# Side-chain swaps in a nanobody against a HicA family toxin

A glutamate on one helix of the target, a bacterial HicA family toxin from a type II toxin-antitoxin system, met the starting nanobody through both its charge and its backbone. Beside it lay a patch of hydrophobic side chains.

Target sequence: MTEKKIKLYKKLNESSTNAKFHEICNLAEEVGFEFRNQSGSHKIYKHPVYKKMMNFQPDKRDNSKAKKYQVSQLITFIDDNNLIKENK

Starting nanobody (VHH): QVQLVESGGGLVQAGGSLRLSCAASGFTFDIKSMGWYRQAPGKQRELVAAIYGFGSTGYADFVEGRFTISRGNAKNTVYLQMNSLSVEDTAVYYCATTARRGDRPAYRYWGQGTQVTVSS

Co-folded model of the target and the binder:
Amino acid sequence: MTEKKIKLYKKLNESSTNAKFHEICNLAEEVGFEFRNQSGSHKIYKHPVYKKMMNFQPDKRDNSKAKKYQVSQLITFIDDNNLIKENK
Amino acid sequence: QVQLVESGGGLVQAGGSLRLSCAASGFTFDIKSMGWYRQAPGKQRELVAAIYGFGSTGYADFVEGRFTISRGNAKNTVYLQMNSLSVEDTAVYYCATTARRGDRPAYRYWGQGTQVTVSS
Repeated sequence: MTEKKIKLYKKLNESSTNAKFHEICNLAEEVGFEFRNQSGSHKIYKHPVYKKMMNFQPDKRDNSKAKKYQVSQLITFIDDNNLIKENK
Repeated sequence: QVQLVESGGGLVQAGGSLRLSCAASGFTFDIKSMGWYRQAPGKQRELVAAIYGFGSTGYADFVEGRFTISRGNAKNTVYLQMNSLSVEDTAVYYCATTARRGDRPAYRYWGQGTQVTVSS
């Protein structure tokens, strides 16, 4: 497990308002979500173990950013299922 | 260029064990997860086990604690320890990896499969 992946999780967990759109997609992929399709600006992901669907869309005010609530949804799912464990 | 090479399949009696191995090469970037799927004759390919970028694991319900997925010391190597095998476990087992190439979303790549046959 690389420190870069842990830093990504910590960044998004500490401030959802600073999340880049590509960062939320990358974190989702790191924890097992798989891209399914795209509908307009929406990227649709599914986790094959938990059967969870998630939808990520760029923020309207700044298309480089993720929407805050979608970052929070992903972080909550990760935490609820213990999908990130720090190596020690 | 991208290759997933499975090994460790074979014939085993019910109650026995096998250890499957998979080595991924040509993935110079962003492997997100590695895992195993299986396909029995006349059935759809189904998830068996996966290990993700932070080390968490997932197992299909039918595994019932009998299989363990792990990473090897070598990069991009994954194992499936299969214990207490039964005839219902007979299938072709495929290594799978999800990886991002360039700016495209991560997609799943497959090996060619290794046959596991469990005799009663």

All structures here were modeled, and the changes in binding were estimated from them without any experimental test. Residues are numbered sequentially along each chain, not by an antibody scheme.

That glutamate, target Glu30, formed a salt bridge with binder Lys32 in CDR1 and a backbone hydrogen bond with binder Gly53 in CDR2. The binder's Tyr52 and Phe54 covered neighboring surface, while its CDR3 residues Arg100 and Arg108 paired with target Glu29 and Glu34, respectively. Each trial applied one or more swaps to the incumbent, the best design so far, and was judged against it.

## Trial 1: G53I

The CDR2 swap G53I was predicted to impair binding severely. Binder Gly53 had hydrogen-bonded to target Glu30, backbone to backbone, and the isoleucine variant could not be placed reliably on the toxin. Such a close approach of the main chains may leave no room for a branched side chain. The starting design remained the incumbent.

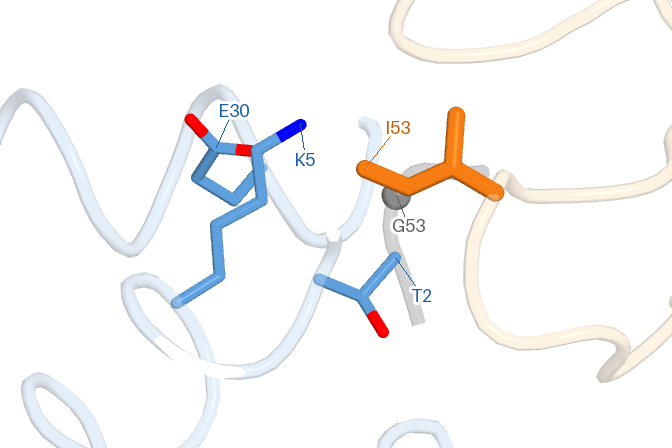
G53I near target Thr2, Lys5 and Glu30, with the old residue in gray, the new side chain in orange and target residues in blue. These views use one predicted model apiece and draw its polar contacts as dashes; the description keeps to bonds found in a majority of the models.

## Trial 2: Y52F+F54L+R108Y

Together, Y52F+F54L+R108Y impaired predicted binding and were set aside. In CDR2, Tyr52 had rested against target Val31, Gly32 and His47, and Phe54 against the hydrophobic patch. In CDR3, Arg108 had paired with target Glu34, though close to the like charge of target Arg36. The swaps removed a hydroxyl, an aromatic ring and a positive charge, respectively, but without a dependable model of the complex, none could be singled out.

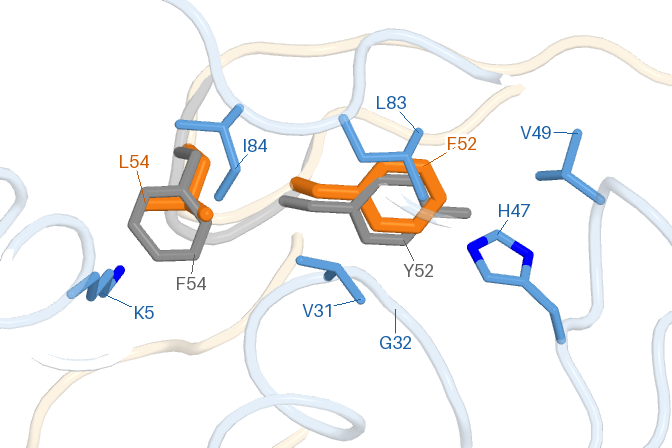
F54L and Y52F among target Lys5, Val31, Gly32, His47 and Ile84.

## Trial 3: K32F

K32F, in CDR1, was expected to impair binding, so the incumbent stood. Binder Lys32 had hydrogen-bonded to target Asn26 and lain along Glu29 and Glu30, forming a salt bridge with the latter. The variant's position was uncertain, but phenylalanine offers neither charge nor a side-chain hydrogen bond donor, which plausibly made it a poor partner for this acidic helix face.

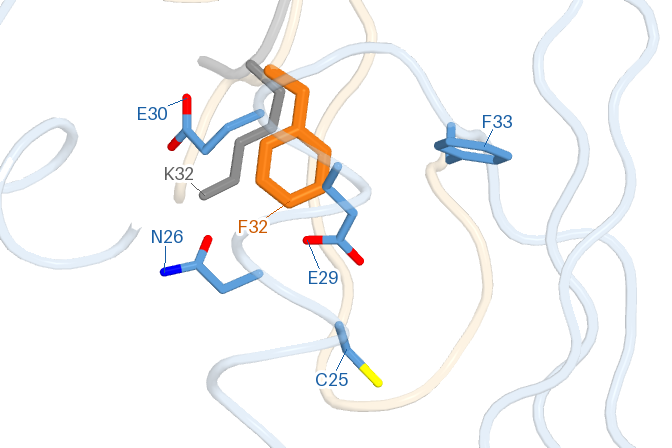
K32F laid onto the incumbent's pose, beside target Asn26, Glu29 and Glu30.

## Trial 4: F54W

Enlarging a CDR2 ring with F54W was predicted to impair binding, and the swap was dropped. Binder Phe54 had nestled among target Met1, Lys5, Ile6, Leu27, Glu30, Val31 and Ile84. No trustworthy arrangement emerged for tryptophan. Although it is also hydrophobic, its fused rings may have been too large for the space.

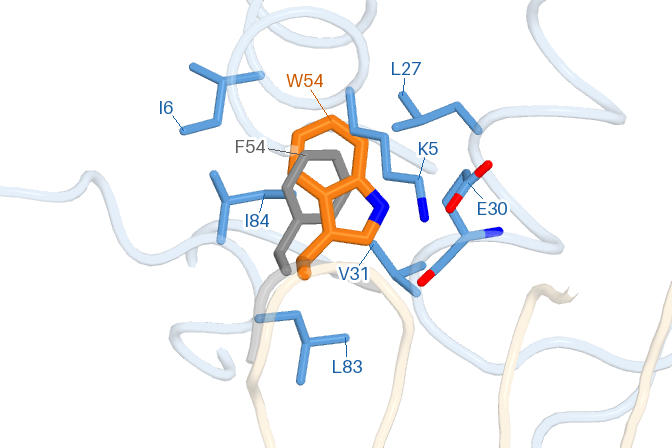
F54W amid target Lys5, Ile6, Leu27, Glu30, Val31 and Ile84.

## Trial 5: F54L

On its own, F54L was predicted to improve binding, and the variant became the incumbent. Binder Leu54 gave up phenylalanine's contacts with target Met1 and Leu27 but kept those with Lys5, Ile6, Glu30, Val31 and Ile84. Its backbone also gained hydrogen bonds to the backbones of target Glu30 and Lys85. In CDR1, Asp30 gained a salt bridge and Ile31 a backbone hydrogen bond, both with target Lys5.

The smaller side chain may have let the loops settle closer while still covering the hydrophobic patch. This also suggested that the loss in trial 2 came from Y52F, R108Y or the combination, rather than from leucine alone.

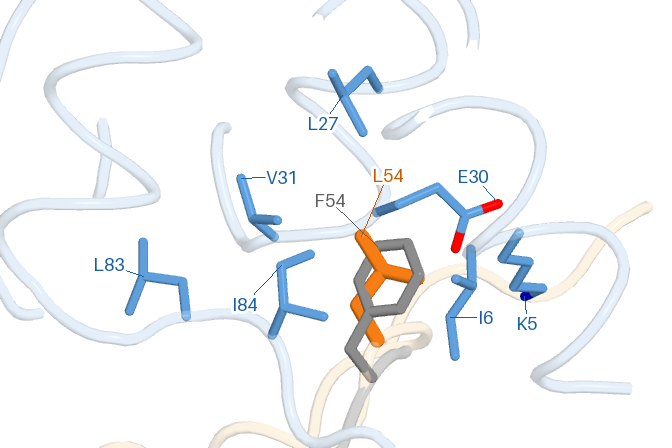
F54L amid target Lys5, Ile6, Leu27, Glu30, Val31 and Ile84.

## Trial 6: D103Y+R104E+R108K

The CDR3 swaps D103Y+R104E+R108K improved computed binding and were all carried forward. Binder Asp103 had only grazed target Lys43, whereas Tyr103 lay against target His22. Neither arginine nor glutamate at binder position 104 made a lasting contact, and Lys108 preserved arginine's salt bridge with target Glu34. Framework Leu47 also regained contact with target Val49.

A tyrosine ring against histidine offered a plausible source of the gain, but the swaps arrived together and the credit could not be divided.

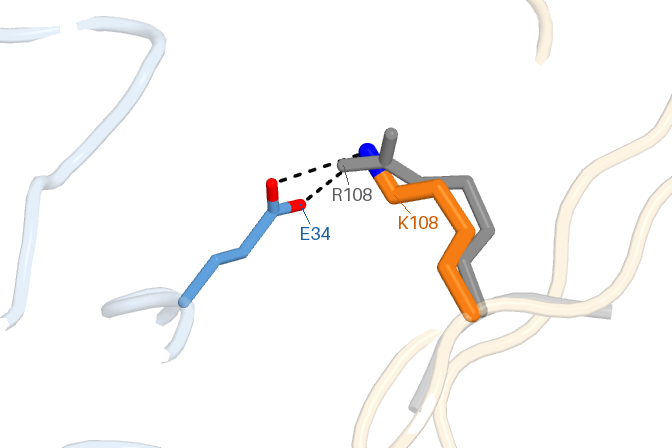
R108K beside target Glu34.

## Trial 7: G58K

A large impairment of binding was predicted for G58K in CDR2, which was not kept. Binder Gly58 had just brushed target Val49, and the lysine variant had no well-defined placement. So light a contact did not explain the loss, although a long, charged side chain might have been hard to accommodate beside valine.

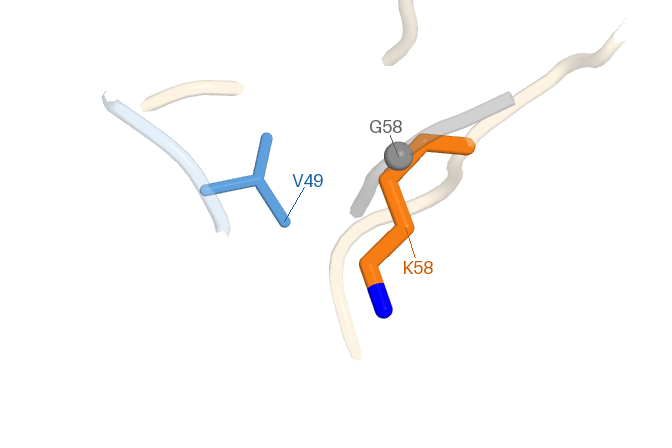
G58K next to target Val49.

## Trial 8: D30Y+I31E+A106E

D30Y+I31E+A106E was predicted to impair binding greatly, leaving the incumbent in place. In CDR1, Asp30 had formed a salt bridge with target Lys5 despite sitting near target Glu30, and the Ile31 backbone had bonded to the same lysine. In CDR3, Ala106 had touched target Glu29 and made a backbone hydrogen bond to it.

The new contacts could not be established. Losing the salt bridge or bringing glutamates toward an acidic helix could each have contributed.

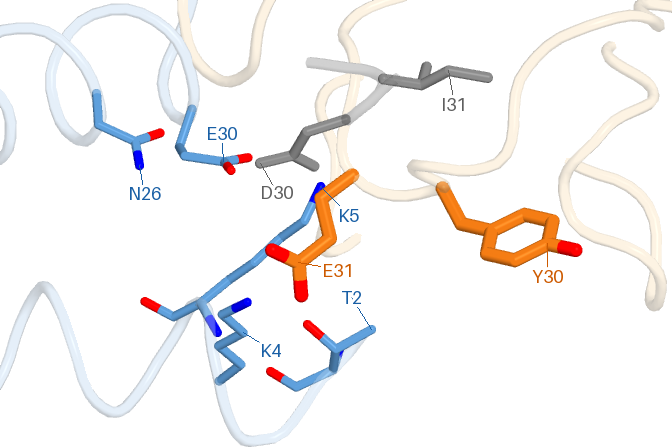
D30Y and I31E laid onto the incumbent's pose, near target Lys4, Lys5, Asn26 and Glu30.

## Trial 9: Y52I+G53F+Y103T

Modeled binding was sharply impaired by Y52I+G53F+Y103T, and the set was discarded. It removed the CDR2 ring lying against target Val31, Gly32 and His47, along with the CDR3 ring beside target His22. It also put bulk on the glycine bonded to target Glu30. No reliable complex resulted. The glycine swap echoed trial 1, though either lost ring might also have mattered.

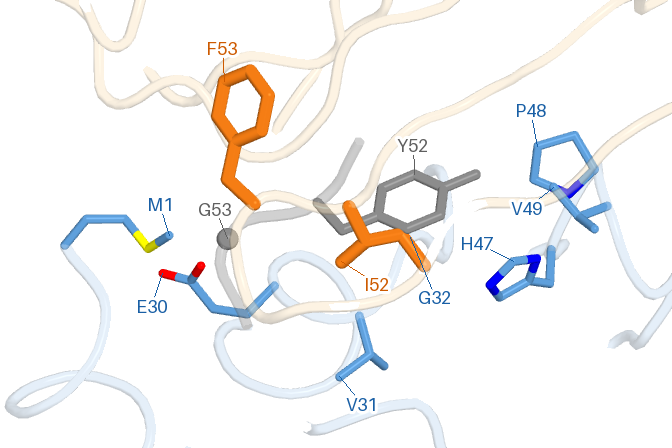
Y52I and G53F with target Glu30, Val31, Gly32 and His47.

## Trial 10: D30W+S56I+R100V

With D30W+S56I+R100V, one swap in each CDR, binding was expected to be heavily impaired, and the incumbent stayed. Binder Asp30 had paired with target Lys5, and Ser56 had touched target Leu83. Binder Arg100 had stretched along target Asn26 and Glu29, forming a salt bridge with the glutamate. The variant's binding mode was unresolved, but hydrophobic replacements could not have maintained either charge pair, a possible reason for the loss.

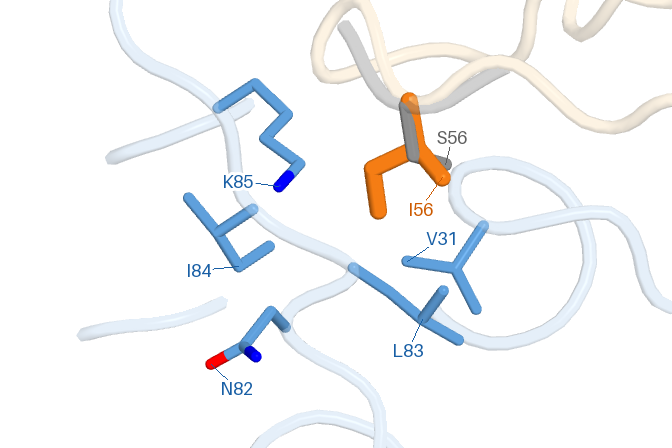
S56I laid onto the incumbent's pose, near target Val31, Leu83, Ile84 and Lys85.

## Trial 11: A99V

The CDR3 swap A99V was predicted to improve binding and joined the incumbent. Neither alanine nor valine made a steady contact with the toxin, so the contacts did not explain the gain. Valine's branched side chain restricts the backbone and might have steadied the loop next to binder Arg100, but that remained conjecture.

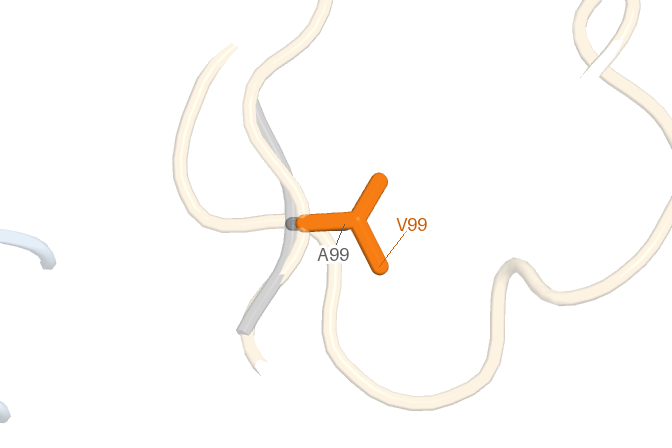
A99V, with no target residue close enough to be drawn.

## Trial 12: K32N

K32N strongly impaired predicted binding and was rejected. The binder's CDR1 lysine had still been engaging target Asn26, Glu29 and Glu30, whereas the asparagine variant could not be positioned with confidence. Asparagine can form hydrogen bonds but is short and neutral. Taken with K32F, this suggested that the site called for lysine's reach and positive charge.

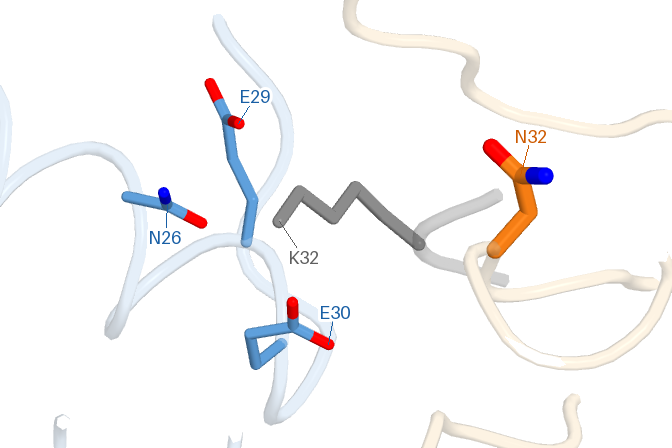
K32N laid onto the incumbent's pose, facing target Asn26, Glu29 and Glu30.

## Trial 13: T98Y

Near the start of CDR3, T98Y was predicted to impair binding, so threonine stayed. Binder Thr98 had scarcely reached target Glu34. Tyr98 pressed against target Glu29 and Glu34 and hydrogen-bonded to the backbone of Phe35, so the added contacts did not account for the result. One possibility was that the ring shielded the glutamates from water at a cost greater than its contacts repaid.

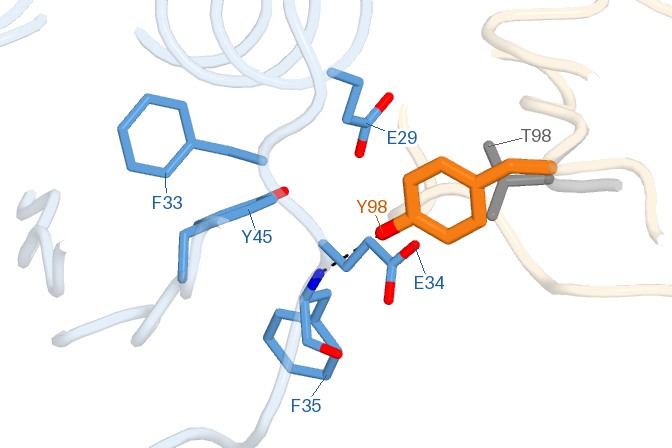
T98Y among target Glu29, Phe33, Glu34, Phe35 and Tyr45.

## Trial 14: L54W

L54W was computed to impair binding by a wide margin, and leucine was retained. Binder Trp54 still touched target Ile6 and Ile84, reached Thr2 and hydrogen-bonded to the Lys85 backbone. However, it lost leucine's packing with target Lys5, Glu30 and Val31, as well as the backbone bond to Glu30. Binder Ser56 traded its packing against target Leu83 for a hydrogen bond to that residue's backbone. Consistent with trial 4, the large ring seemed unable to sit close against the helix.

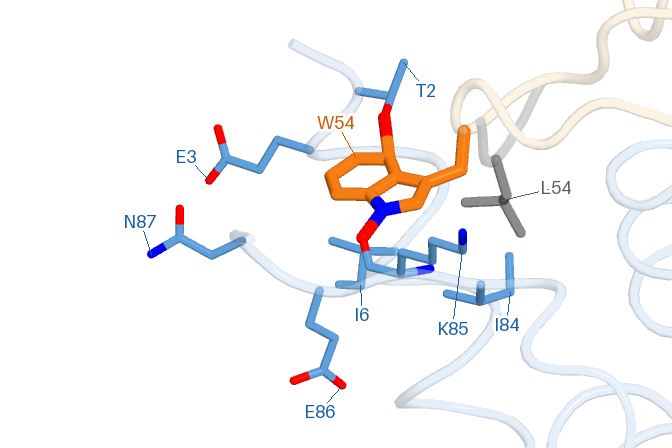
L54W near target Thr2, Ile6, Ile84 and Lys85.

## Trial 15: G53E

The prediction for G53E was severely impaired binding, and the incumbent was unchanged. Binder Gly53 had held its backbone bond to target Glu30, while the glutamate variant yielded no credible placement. Repulsion between the two glutamates was possible, but neutral isoleucine had also fared badly here, making crowding or altered backbone geometry the simpler inference.

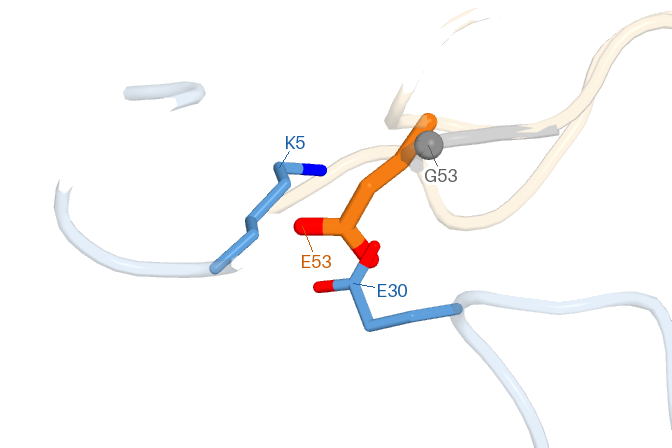
G53E laid onto the incumbent's pose, beside target Lys5 and Glu30.

## Trial 16: K32N+L54Y+P105H

Combining K32N+L54Y+P105H was predicted to impair binding greatly, and none was kept. The binder lost the lysine paired with target Glu30, the leucine in the hydrophobic patch, and a rigid CDR3 proline that had rested against target Phe35 and Lys43. Where their replacements sat was unclear. Because K32N alone had produced a large loss, this trial said little about the other swaps.

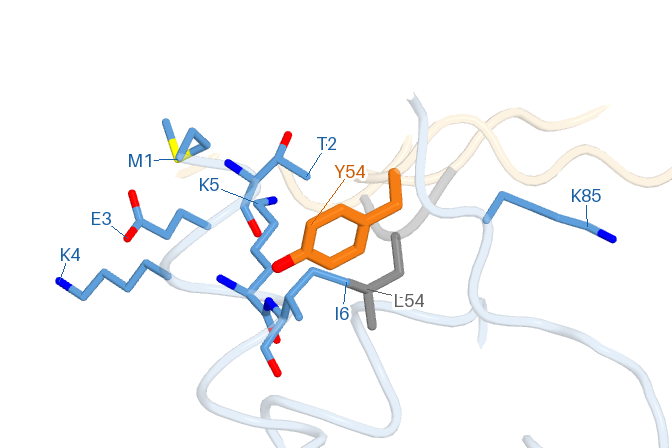
L54Y laid onto the incumbent's pose, near target Met1 through Ile6 and Lys85.

## Trial 17: G53K

G53K, in CDR2, drastically impaired modeled binding and was not adopted. With no dependable complex, the fate of glycine's backbone bond to target Glu30 was unknown. Lysine could in principle have complemented that glutamate, yet hydrophobic, acidic and basic replacements had now all lost heavily. The position probably depended on glycine's small size or conformational freedom.

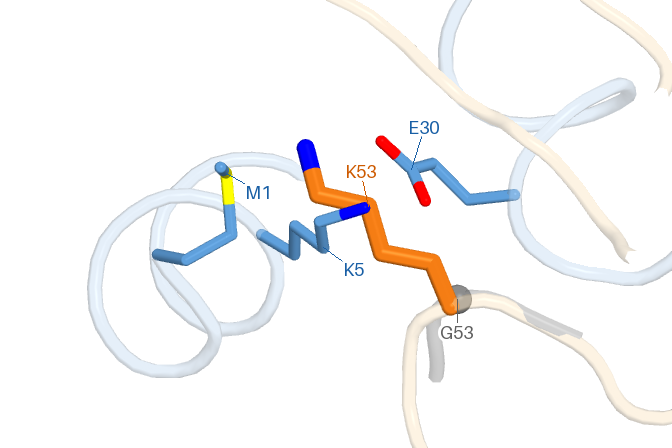
G53K laid onto the incumbent's pose, beside target Met1, Lys5 and Glu30.

## Trial 18: Y52M+G55W+P105Y

Y52M+G55W+P105Y was expected to impair binding severely, and the incumbent held. In CDR2, Tyr52 had covered target Val31, Gly32 and His47, while Gly55 had lightly touched target Lys85. In CDR3, Pro105 had met target Phe35 and Lys43. The variant's contacts were uncertain. Replacing glycine and proline with large rings might have reshaped both loops, and methionine lacked tyrosine's flat face, but no single cause was isolated.

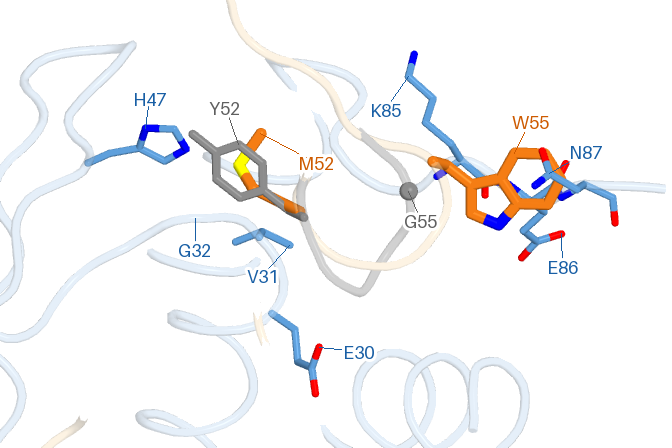
Y52M and G55W with target Val31, Gly32, His47 and Lys85.

## The final design: F54L+A99V+D103Y+R104E+R108K

The best design was the incumbent from trial 11, carrying F54L+A99V+D103Y+R104E+R108K. Together, these swaps were predicted to improve binding greatly over the start, and the interface was modeled with confidence.

Final sequence: QVQLVESGGGLVQAGGSLRLSCAASGFTFDIKSMGWYRQAPGKQRELVAAIYGLGSTGYADFVEGRFTISRGNAKNTVYLQMNSLSVEDTAVYYCATTVRRGYEPAYKYWGQGTQVTVSS

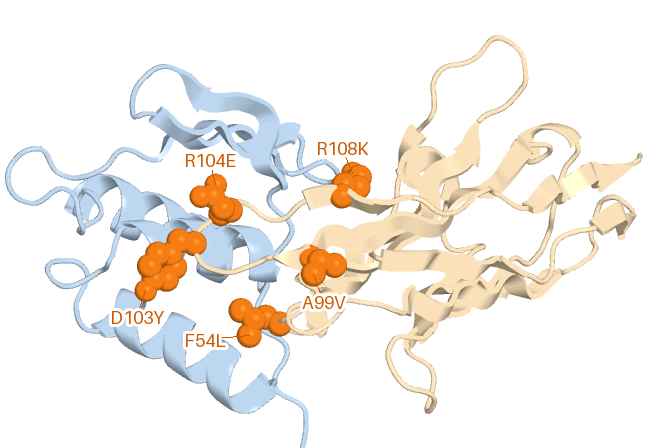
The whole final complex, with the target in pale blue, the binder in pale orange and the side chains that differ from the start as orange spheres.

## What this target wants from a binder

The predictions favored a compact CDR2 lying close to target Glu30. That meant glycine at binder position 53 and a medium-sized hydrophobic residue at 54, where leucine outranked phenylalanine and tryptophan lost to both. Binder Tyr52 covered the adjoining surface, although it was never swapped alone.

Opposite the target's acidic residues, the preferred design placed long, positive side chains: Lys32 against target Glu30, Arg100 against target Glu29 and Lys108 against target Glu34. The evidence was clearest for Lys32. In CDR3, Tyr103, Pro105 and Ala106 supplied further packing but were tested only in combinations, while Val99 helped without a steady target contact.

The predictions disfavored replacing binder Gly53, removing the charge at 32, and introducing tryptophan at 54, lysine at 58 or tyrosine at 98. Overall, they favored close backbone approach and matched charges over added bulk at the center of the site.